The binder covered a broad surface of the target, a Mut7-C RNase domain-containing protein. This surface ran from a strand and loops bearing both charged and aromatic side chains to the face of the C-terminal helix. The starting design was an 85-residue minibinder with three helices and a glycine-rich tail.

Target sequence: MTKIIVDGMLGNVAKWLRLLGIDTYYERDLEDDKLIELASKYNAILITGDEELSFKAFRKNIKVILLKNKLTKKSMIKKVLSELNINKNNLEIGSRCIRCNNLLKPIDKNLISNKLPKKIIENNDEFWYCDKCDKIYWYGSHWRNIEKELNEILA

Starting binder sequence: NSVDEAEFSDPELRALVAEFRALRREYRRLRRAGAPQEELSEVFERIRRVRREIARLIYREYPNVADFLRLQMRFVGFIGGALQQ

Folding the sequences together gives this model.
């Protein structure tokens, strides 16, 4: 999967790319020069809405995807997927922590039964967790809203 | 929400789902036993490879995006709620 660095102004885009399973580096407060340095170090594609940063990175042979302010969030994500030439069947949707980008690992229900409400433990058989954030994931009630937005993005 | 290979009629998909379930059990067993990180990583990478193949076969059988998403999410973790916005 292609590595991506997202400009600090595009946090919502970064969360959605991570939800789609794309390896997405994002930190809110990085300076432009640091973003360029990291993109060069990891051979990553830089995603930004900042034209000046875009030109600066381009001059240093960094591939850039420029997301102009007029685009909606869904259009921005569609543009990223198109420029990365990504088909939906190659995505590991739901495989990454949207908070920290780490891949989610299987975890025994019994190891976490005291960390979640009893109703969640009783109603779900499979749990995943981010070993960086210690956050636990399961098939939750909000999937319908996310499915609707993903359907529009991937259609 | 537990996936079962018997839910699928395609033999190739049934075999992959069975393999996915077996690998997931193996990962959890090794983790409980305190296995070295290298061994855990090896099994996890096999889970990822099998999961990617399952996604490709599901998309082949269910090119409708909503059906594809509904089925694929049974093989991955997922965050609900406002924190995903």
């Amino acid at each position: 999967m292609t590595k991506i660095i997202v400009d600090g102004m595009l946090g919502n885009v970064a969360k959605w790319l991570r939800l789609l399973g794309i390896d997405t580096y994002y930190e809110r407060d990085l300076e432009d020069d640091k973003l360029i340095e990291l993109a060069s170090k990891y051979n990553a594609i830089l995603i930004t809405g900042d034209e000046e940063l875009s030109f600066k990175a381009f001059r240093k042979n960094i591939k850039v995807i420029l997301l102009k302010n007029k685009l909606t969030k869904k259009s921005m994500i569609k543009k990223v997927l198109s420029e990365l030439n990504i088909n939906k069947n190659n995505l590991e949707i739901g495989s990454r922590c949207i908070r920290c980008n780490n891949l989610l690992k299987p975890i025994d229900k019994n190891l976490i039964s005291n960390k979640l409400p009893k109703k969640i433990i009783e109603n779900n058989d499979e749990f995943w967790y981010c070993d960086k954030c210690d956050k636990i994931y399961w098939y939750g009630s909000h999937w319908r809203n996310i499915e609707k937005e993903l359907n529009e993005i991937l259609a | 929400n537990s996936v079962d290979e018997a839910e699928f009629s395609d033999p190739e998909l049934r075999a992959l789902v069975a393999e996915f379930r077996a690998l997931r059990r193996e990962y959890r067993r090794l983790r409980r036993a305190g296995a070295p990180q290298e061994e855990l990583s090896e099994v996890f990478e096999r889970i990822r490879r099998v999961r990617r193949e399952i996604a490709r076969l599901i998309y082949r059988e269910y090119p409708n995006v909503a059906d594809f998403l509904r089925l694929q999410m049974r093989f991955v973790g997922f965050i609900g709620g406002a924190l995903q916005q």

All structures and binding outcomes described here were computed by structure prediction rather than measured. Each round applied its edits to the best design so far, which was replaced only by a variant predicted to improve on it.

## Round 1

Given F68E/M73I, the variant was expected to fall far short of the starting design in binding the target. No reliable pose emerged. In binder helix 3, M73 had rested against target I93 and W143, while F68 had grazed target K88, N89 and I93. A charge near that isoleucine, or a branched replacement for the flexible methionine, may have fitted poorly.

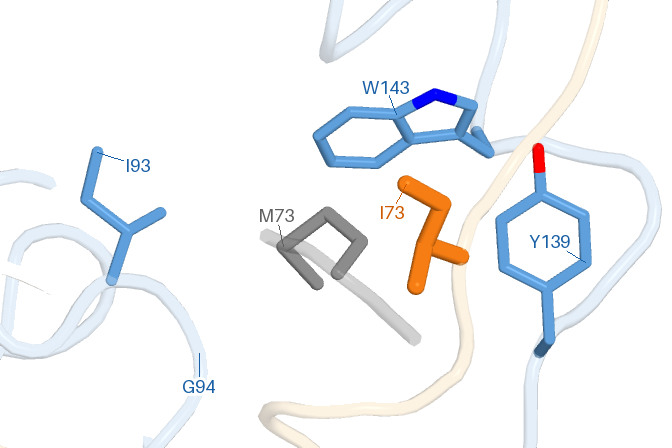
Binder edit M73I near target I93 and W143, overlaid on the earlier pose, with the old side chain gray, the new one orange and target residues blue. Only one of the repeated predictions is pictured each time, with dashes for its possible hydrogen bonds; some don't hold up in repeat predictions, and the text doesn't count them.

## Round 2

Predicted binding affinity following F68L/R70I/V76L turned out far lower, and the binder could not be placed with confidence. Of these helix 3 residues, V76 had lain against target G94, whereas F68 and R70 had made only glancing contacts. Those contacts did little to explain so large a loss.

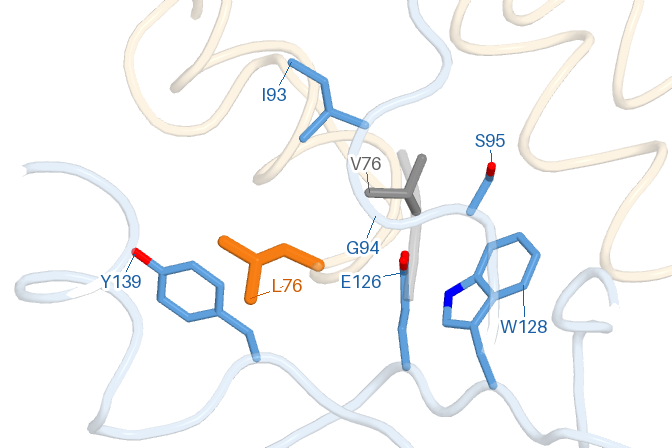
Binder edit V76L near target I93, G94 and S95, overlaid on the earlier pose.

## Round 3

Versus the starting design, the R32K/R51E variant was probably a much weaker binder in the model, which gave no dependable pose. Binder R32 in helix 1 had formed a salt bridge with target D108, and R51 in helix 2 another with target E92. Lysine kept the first charge, but glutamate reversed the second, plausibly turning attraction into repulsion.

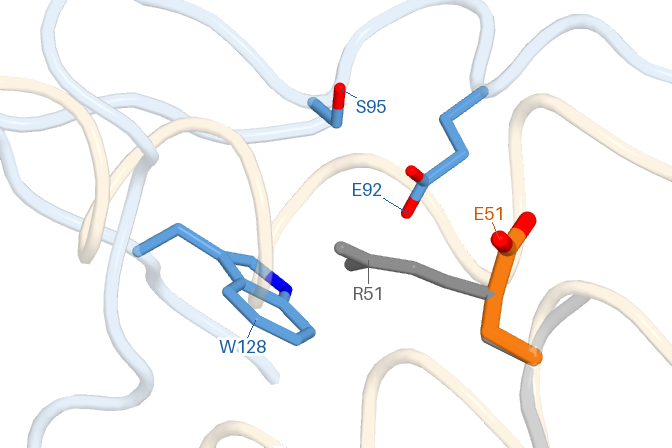
Binder edit R51E near target E92, S95 and W128, overlaid on the earlier pose.

## Round 4

Given R52L/R56L/F78P, the variant was expected to bind less well than the starting design, and its placement was uncertain. The leucines removed positive charge from binder helix 2, where R52 had paired with target E92. Proline replaced a tail phenylalanine that had contacted target L19, Y139, H142, W143 and I146. The polar and nonpolar changes could not be weighed separately.

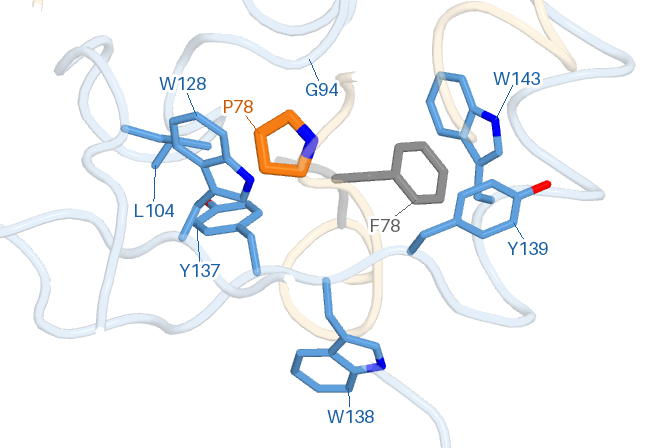
Binder edit F78P near target Y137, W138, Y139 and W143.

## Round 5

Predicted binding affinity following R24Q/I79G turned out higher, and both edits were carried forward. In helix 1, binder Q24 gave up the arginine's salt bridge to target E126, but binder R21 took over that pairing. In the tail, G79 exchanged side-chain contact with target I98 and Y137 for a backbone hydrogen bond with target W138. Glycine's flexibility may have let the two main chains meet.

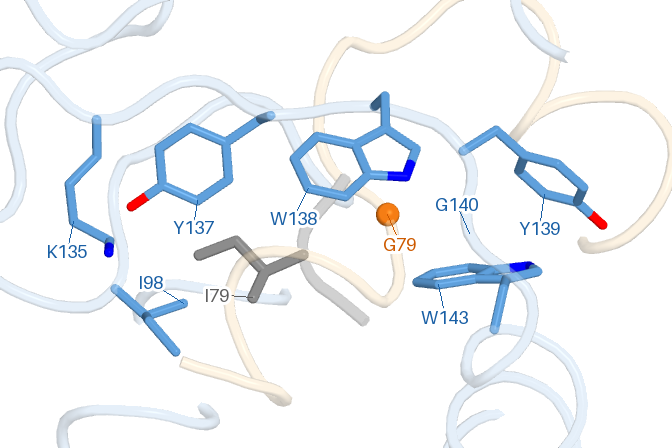
Binder edit I79G near target I98, Y137 and W138.

## Round 6

Versus the best design so far, the R31L/R51H variant was predicted to be the weaker binder. In helix 1, binder R31 had hydrogen-bonded to the backbone of target P106 and leaned on target Y129; leucine instead touched target I107. Binder H51, shorter than arginine and mostly uncharged, lost the salt bridge to target E92. Both positions thus gave up polar interactions.

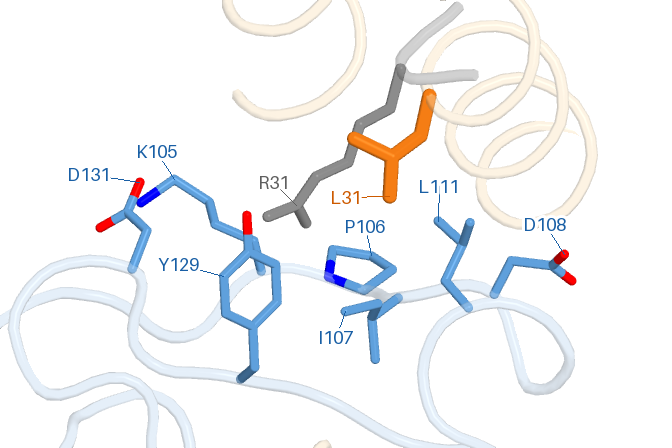
Binder edit R31L near target P106, I107 and Y129.

## Round 7

Given R31V/F44W/M73R, the variant was expected to bind far more weakly than the best design so far. It had no trustworthy pose. Valine removed the hydrogen-bonding group at binder position 31, and tryptophan enlarged the helix 2 ring lying along target L103 to P106. Arginine at binder position 73 brought charge toward nonpolar target I93 and W143, a plausible but unisolated liability.

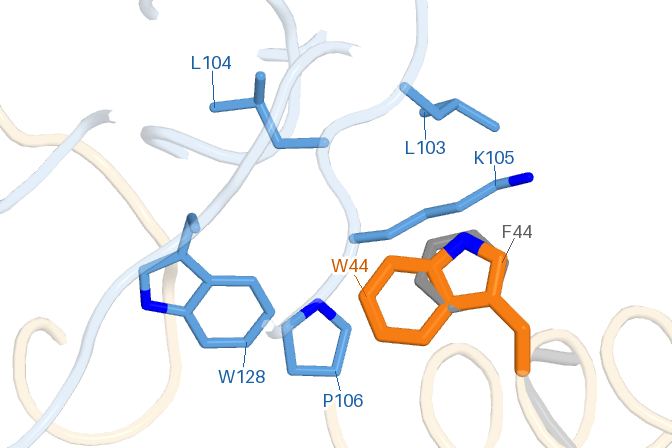
Binder edit F44W near target L103, L104, K105 and P106.

## Round 8

Predicted binding affinity following R51M/G77L/Q84Y turned out far lower, with no convincing placement of the binder. Methionine could not keep the salt bridge from binder position 51 to target E92. In the tail, leucine replaced a glycine close to target G94 and W138, and tyrosine replaced a glutamine hydrogen-bonded to target H142. Lost polar contacts or crowding could have been responsible.

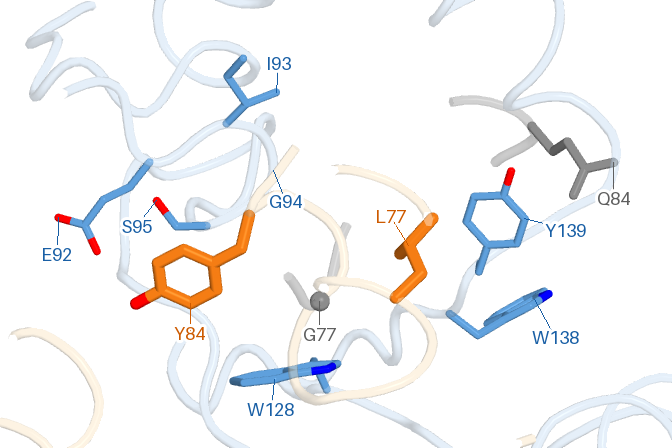
Binder edits Q84Y and G77L with target G94, W128, W138 and Y139, overlaid on the earlier pose.

## Round 9

Versus the best design so far, the A6S/Y59F variant was predicted to be about as good a binder, and it was not kept. Binder position 6 had no lasting target contact as either residue. In helix 2, F59 lay against target K88 and N89 just as tyrosine had, suggesting that the hydroxyl was dispensable.

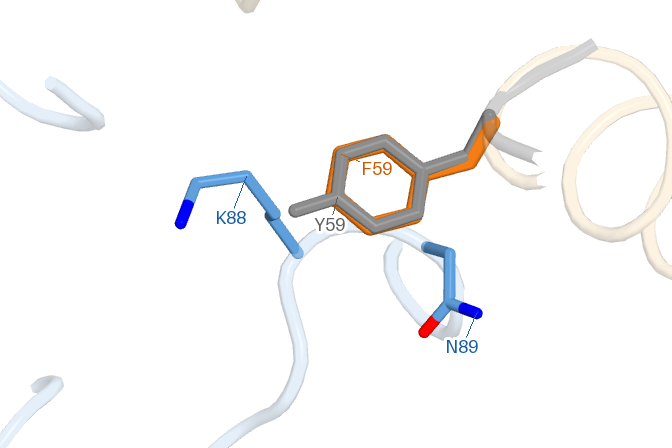
Binder edit Y59F beside target K88 and N89.

## Round 10

Given Y27F/F78M, the variant was expected to fall short of the best design so far. Binder F27 in helix 1 preserved the tyrosine's contacts with target K105 and P106. In the tail, M78 kept target W143 but exchanged target L19 and I146 for Y137. The salt bridge from binder R51 to target E92 also disappeared, so the cause may have lain away from the edited sites.

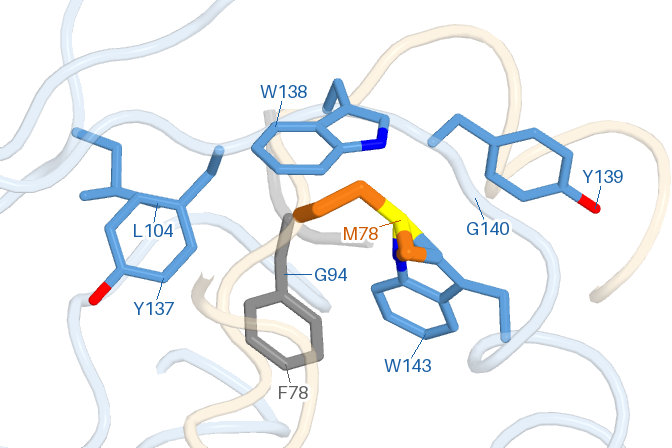
Binder edit F78M near target Y137, Y139 and W143.

## Round 11

Predicted binding affinity following R31S/F78A turned out essentially unchanged, and the edits were dropped. Binder S31 made no persistent target contact. Binder A78 settled among target Y137, W138, Y139 and W143, and both it and binder G79 formed backbone hydrogen bonds with target G94. The closer main-chain fit may have compensated for the loss of two large side chains.

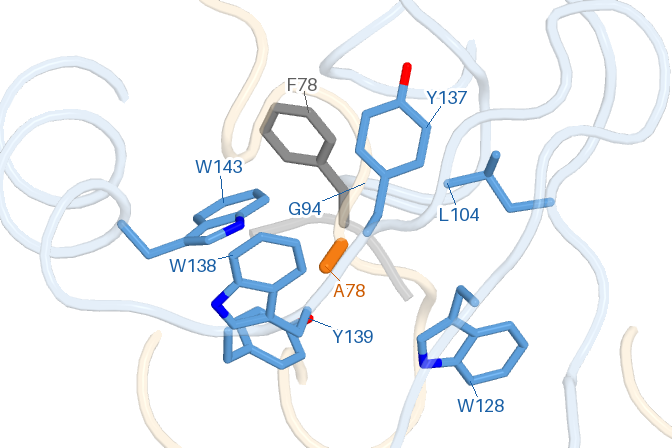
Binder edit F78A near target G94, Y137, W138, Y139 and W143.

## Round 12

Versus the best design so far, the S2R/Y59F/F68W variant was predicted to be the stronger binder, and it took over that role. Binder R2 reached acidic target D125, where serine had made no consistent contact. Binder W68 rested against target K88 and I93, which the smaller phenylalanine had only skimmed, while binder F59 loosened its contacts and R51 lost its salt bridge. Since Y59F had appeared neutral in round 9, the gain more likely came from the other two edits.

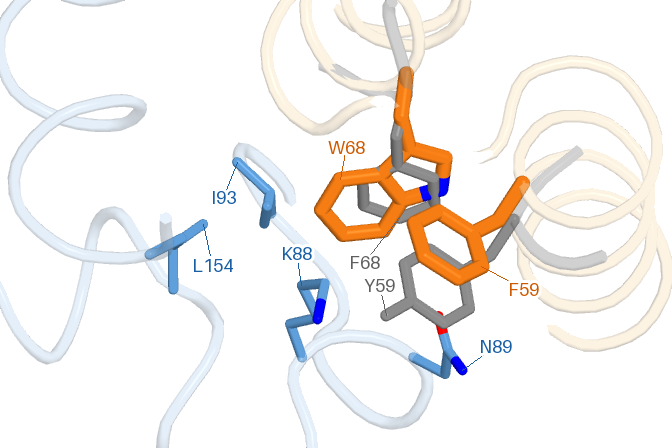
Binder edits F68W and Y59F near target K88, N89, I93 and L154.

## Round 13

Given R48E/M73Q/F75T, the variant was expected to trail the best design so far by a wide margin. Its pose was unresolved. In helix 2, binder R48 had paired with target E92 and touched target L103, despite lying near positive target R96. Glutamate may have been repelled by that same E92. The helix 3 edits also put polar side chains near target I93, W143 and W128.

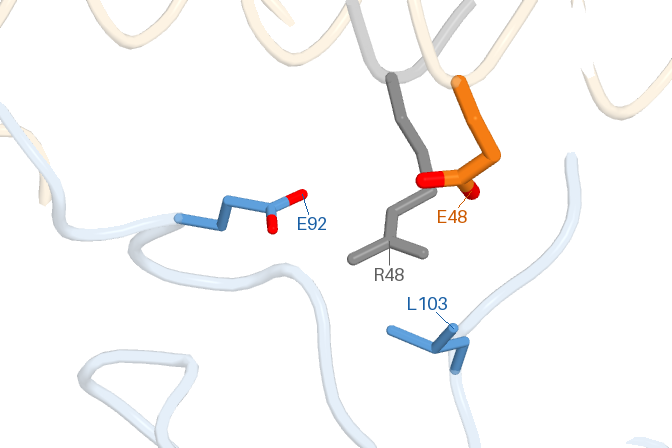
Binder edit R48E near target E92 and L103, overlaid on the earlier pose.

## Round 14

Predicted binding affinity following R32K/F44Y/V65A turned out far lower. Binder K32 did not sustain the salt bridge to target D108, although Y44 kept its contacts and added a hydrogen bond to the backbone of target L104. In helix 3, binder A65 lost most of valine's contact with target K88, N151, L154 and A155, and binder W68 left target I93. The new hydrogen bond apparently could not offset these losses.

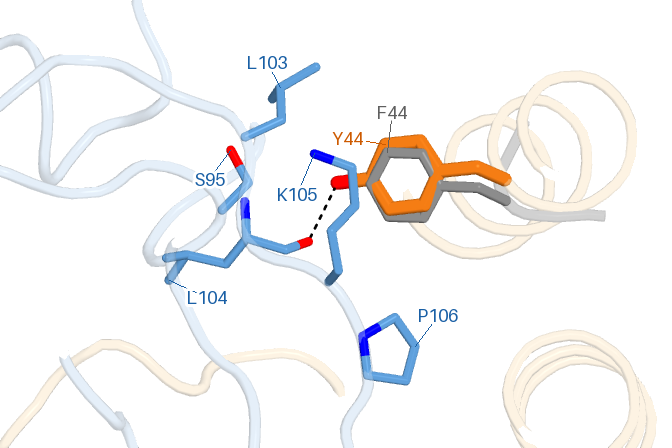
Binder edit F44Y near target L103, L104, K105 and P106.

## Round 15

Versus the best design so far, the L69I/M73A variant was probably the weaker binder, according to the prediction. Binder I69 added target E147 and L154 to leucine's contacts with target L150 and N151. Binder A73 kept target W143 but no longer reached I93. Binder V65 and A66 both lost their hold on target N151, suggesting that helix 3 sat less favorably.

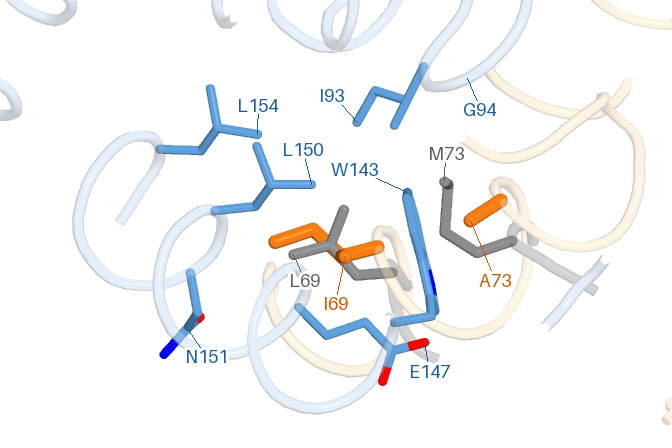
Binder edits L69I and M73A near target I93, W143, L150 and N151.

## Round 16

Given V65P/F78P, the variant was expected to bind less tightly than the best design so far. Binder P65 retained only a faint contact with target N151, and binder W68 again lost target I93. Binder P78 left target L19, G94, I98 and I146 for the aromatic cluster of W128, Y137, W138, Y139 and W143. The helix 3 losses resembled those of round 14, pointing tentatively to the removal of valine.

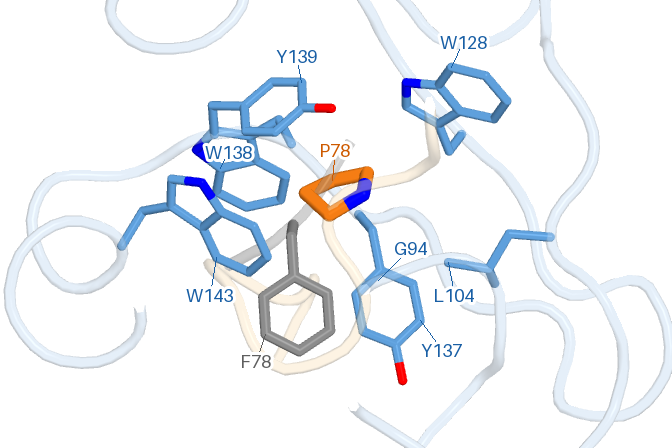
Binder edit F78P near target W128, Y137, W138, Y139 and W143.

## Round 17

Predicted binding affinity following M73A/V76F/F78P turned out higher, and this variant became the best design so far. The pose shifted, with the backbone of binder A73, R74 and G77 hydrogen-bonding to target Y139, and that of binder G79 to target G94. Binder F76 lay against target E92 and S95, improving on valine's marginal contacts, while P78 nestled among target W128, Y137, W138 and Y139. Proline often stacks well against aromatic rings. M73A and F78P had previously appeared only in variants predicted to be weaker, so their value probably depended on the combination.

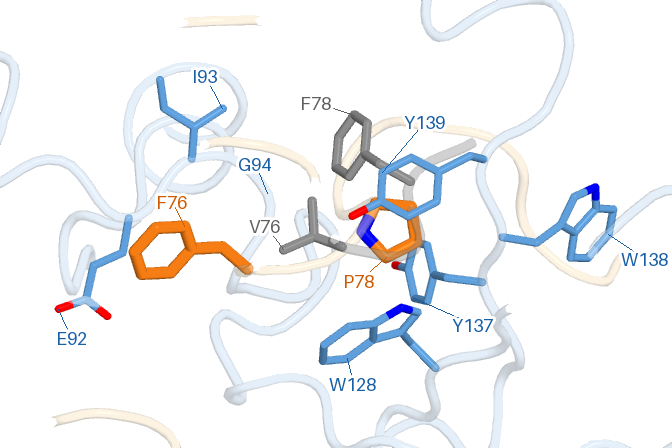
Binder edits F78P and V76F near target E92, W128, Y137, W138 and Y139.

## Round 18

Versus the best design so far, the Y27E/R51Y/A82E variant was predicted to be a much weaker binder, and no credible pose was found. Glutamate removed the ring that binder Y27 had laid against target K105 and P106. Binder R51 had by then been only lightly engaged. In the tail, A82 had touched target W138 and shared a backbone hydrogen bond with it, a close approach that a larger, charged residue may have disturbed.

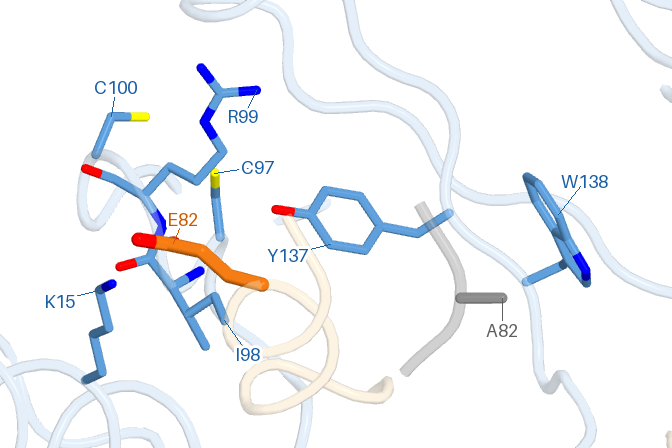
Binder edit A82E near target I98, R99, Y137 and W138, overlaid on the earlier pose.

## Round 19

Given F44W/L69I/F75L, the variant was expected to surpass the best design so far, and the edits were kept. Binder I69 added target L154 to leucine's contacts with target I93, E147, L150 and N151. Binder W44 stayed against target L103 and K105 but left P106, which binder Q24 now touched, and binder L75 remained peripheral. Binder R48 was also no longer close to the like charge of target R96. F44W and L69I had both appeared in weaker predictions, so context seemed to matter, and no single edit could be credited.

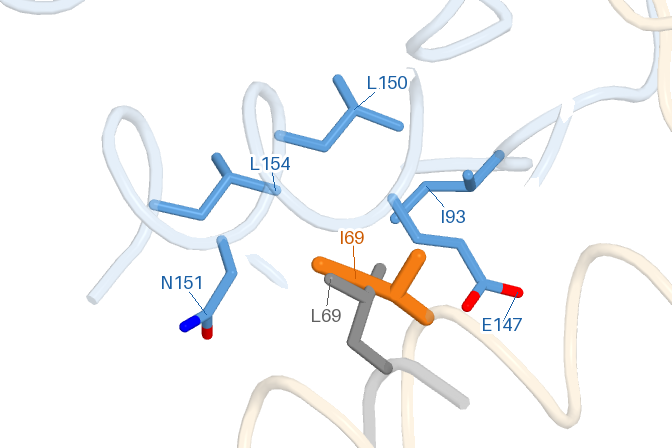
Binder edit L69I near target I93, E147, L150, N151 and L154.

## Final design and target preferences

The round 19 variant was the best overall, with a confidently modelled interface and far better predicted binding than the start. It carried S2R/R24Q/F44W/Y59F/F68W/L69I/M73A/F75L/V76F/F78P/I79G.

Final binder sequence: NRVDEAEFSDPELRALVAEFRALQREYRRLRRAGAPQEELSEVWERIRRVRREIARLIFREYPNVADWIRLQARLFGPGGGALQQ

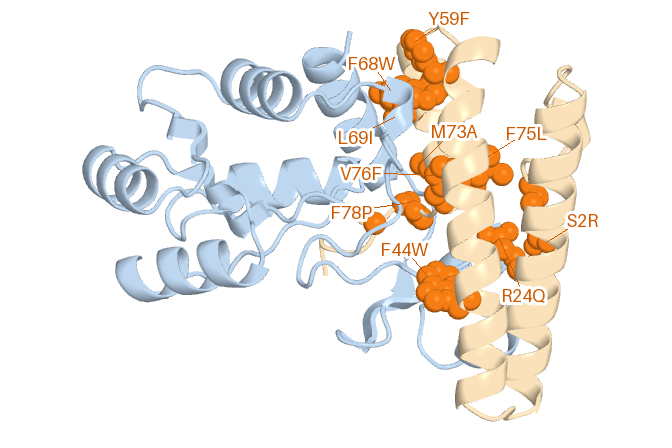
The final complex, with the target pale blue, the binder pale orange and side chains that differ from the start shown as orange spheres.

The predictions favored nonpolar coverage of target I93, L150 and L154 by binder helix 3, with valine at position 65, tryptophan at 68 and isoleucine or leucine at 69. They also favored aromatic rings at binder positions 27 and 44, along the target stretch from L103 to P106.

Around target W128, Y137, W138, Y139 and W143, the favored binder approached closely through compact residues: A73, P78, G79 and A82. Accompanied by binder F76 against target E92 and S95, this arrangement allowed a backbone hydrogen bond to target G94. Alanine at 73 and proline at 78 were favored only as part of that set.

The target's acidic residues were best met by binder arginines: R2 and R21 at E126, R32 at D108, and R51 at E92, with R48 nearby. Every variant that replaced R32, R48 or R51 was predicted to bind worse, although each also carried other edits. With the same caveat, the predictions argued against glutamate at binder positions 27, 48, 51, 68 and 82, polar or charged residues at 73, and alanine or proline at 65.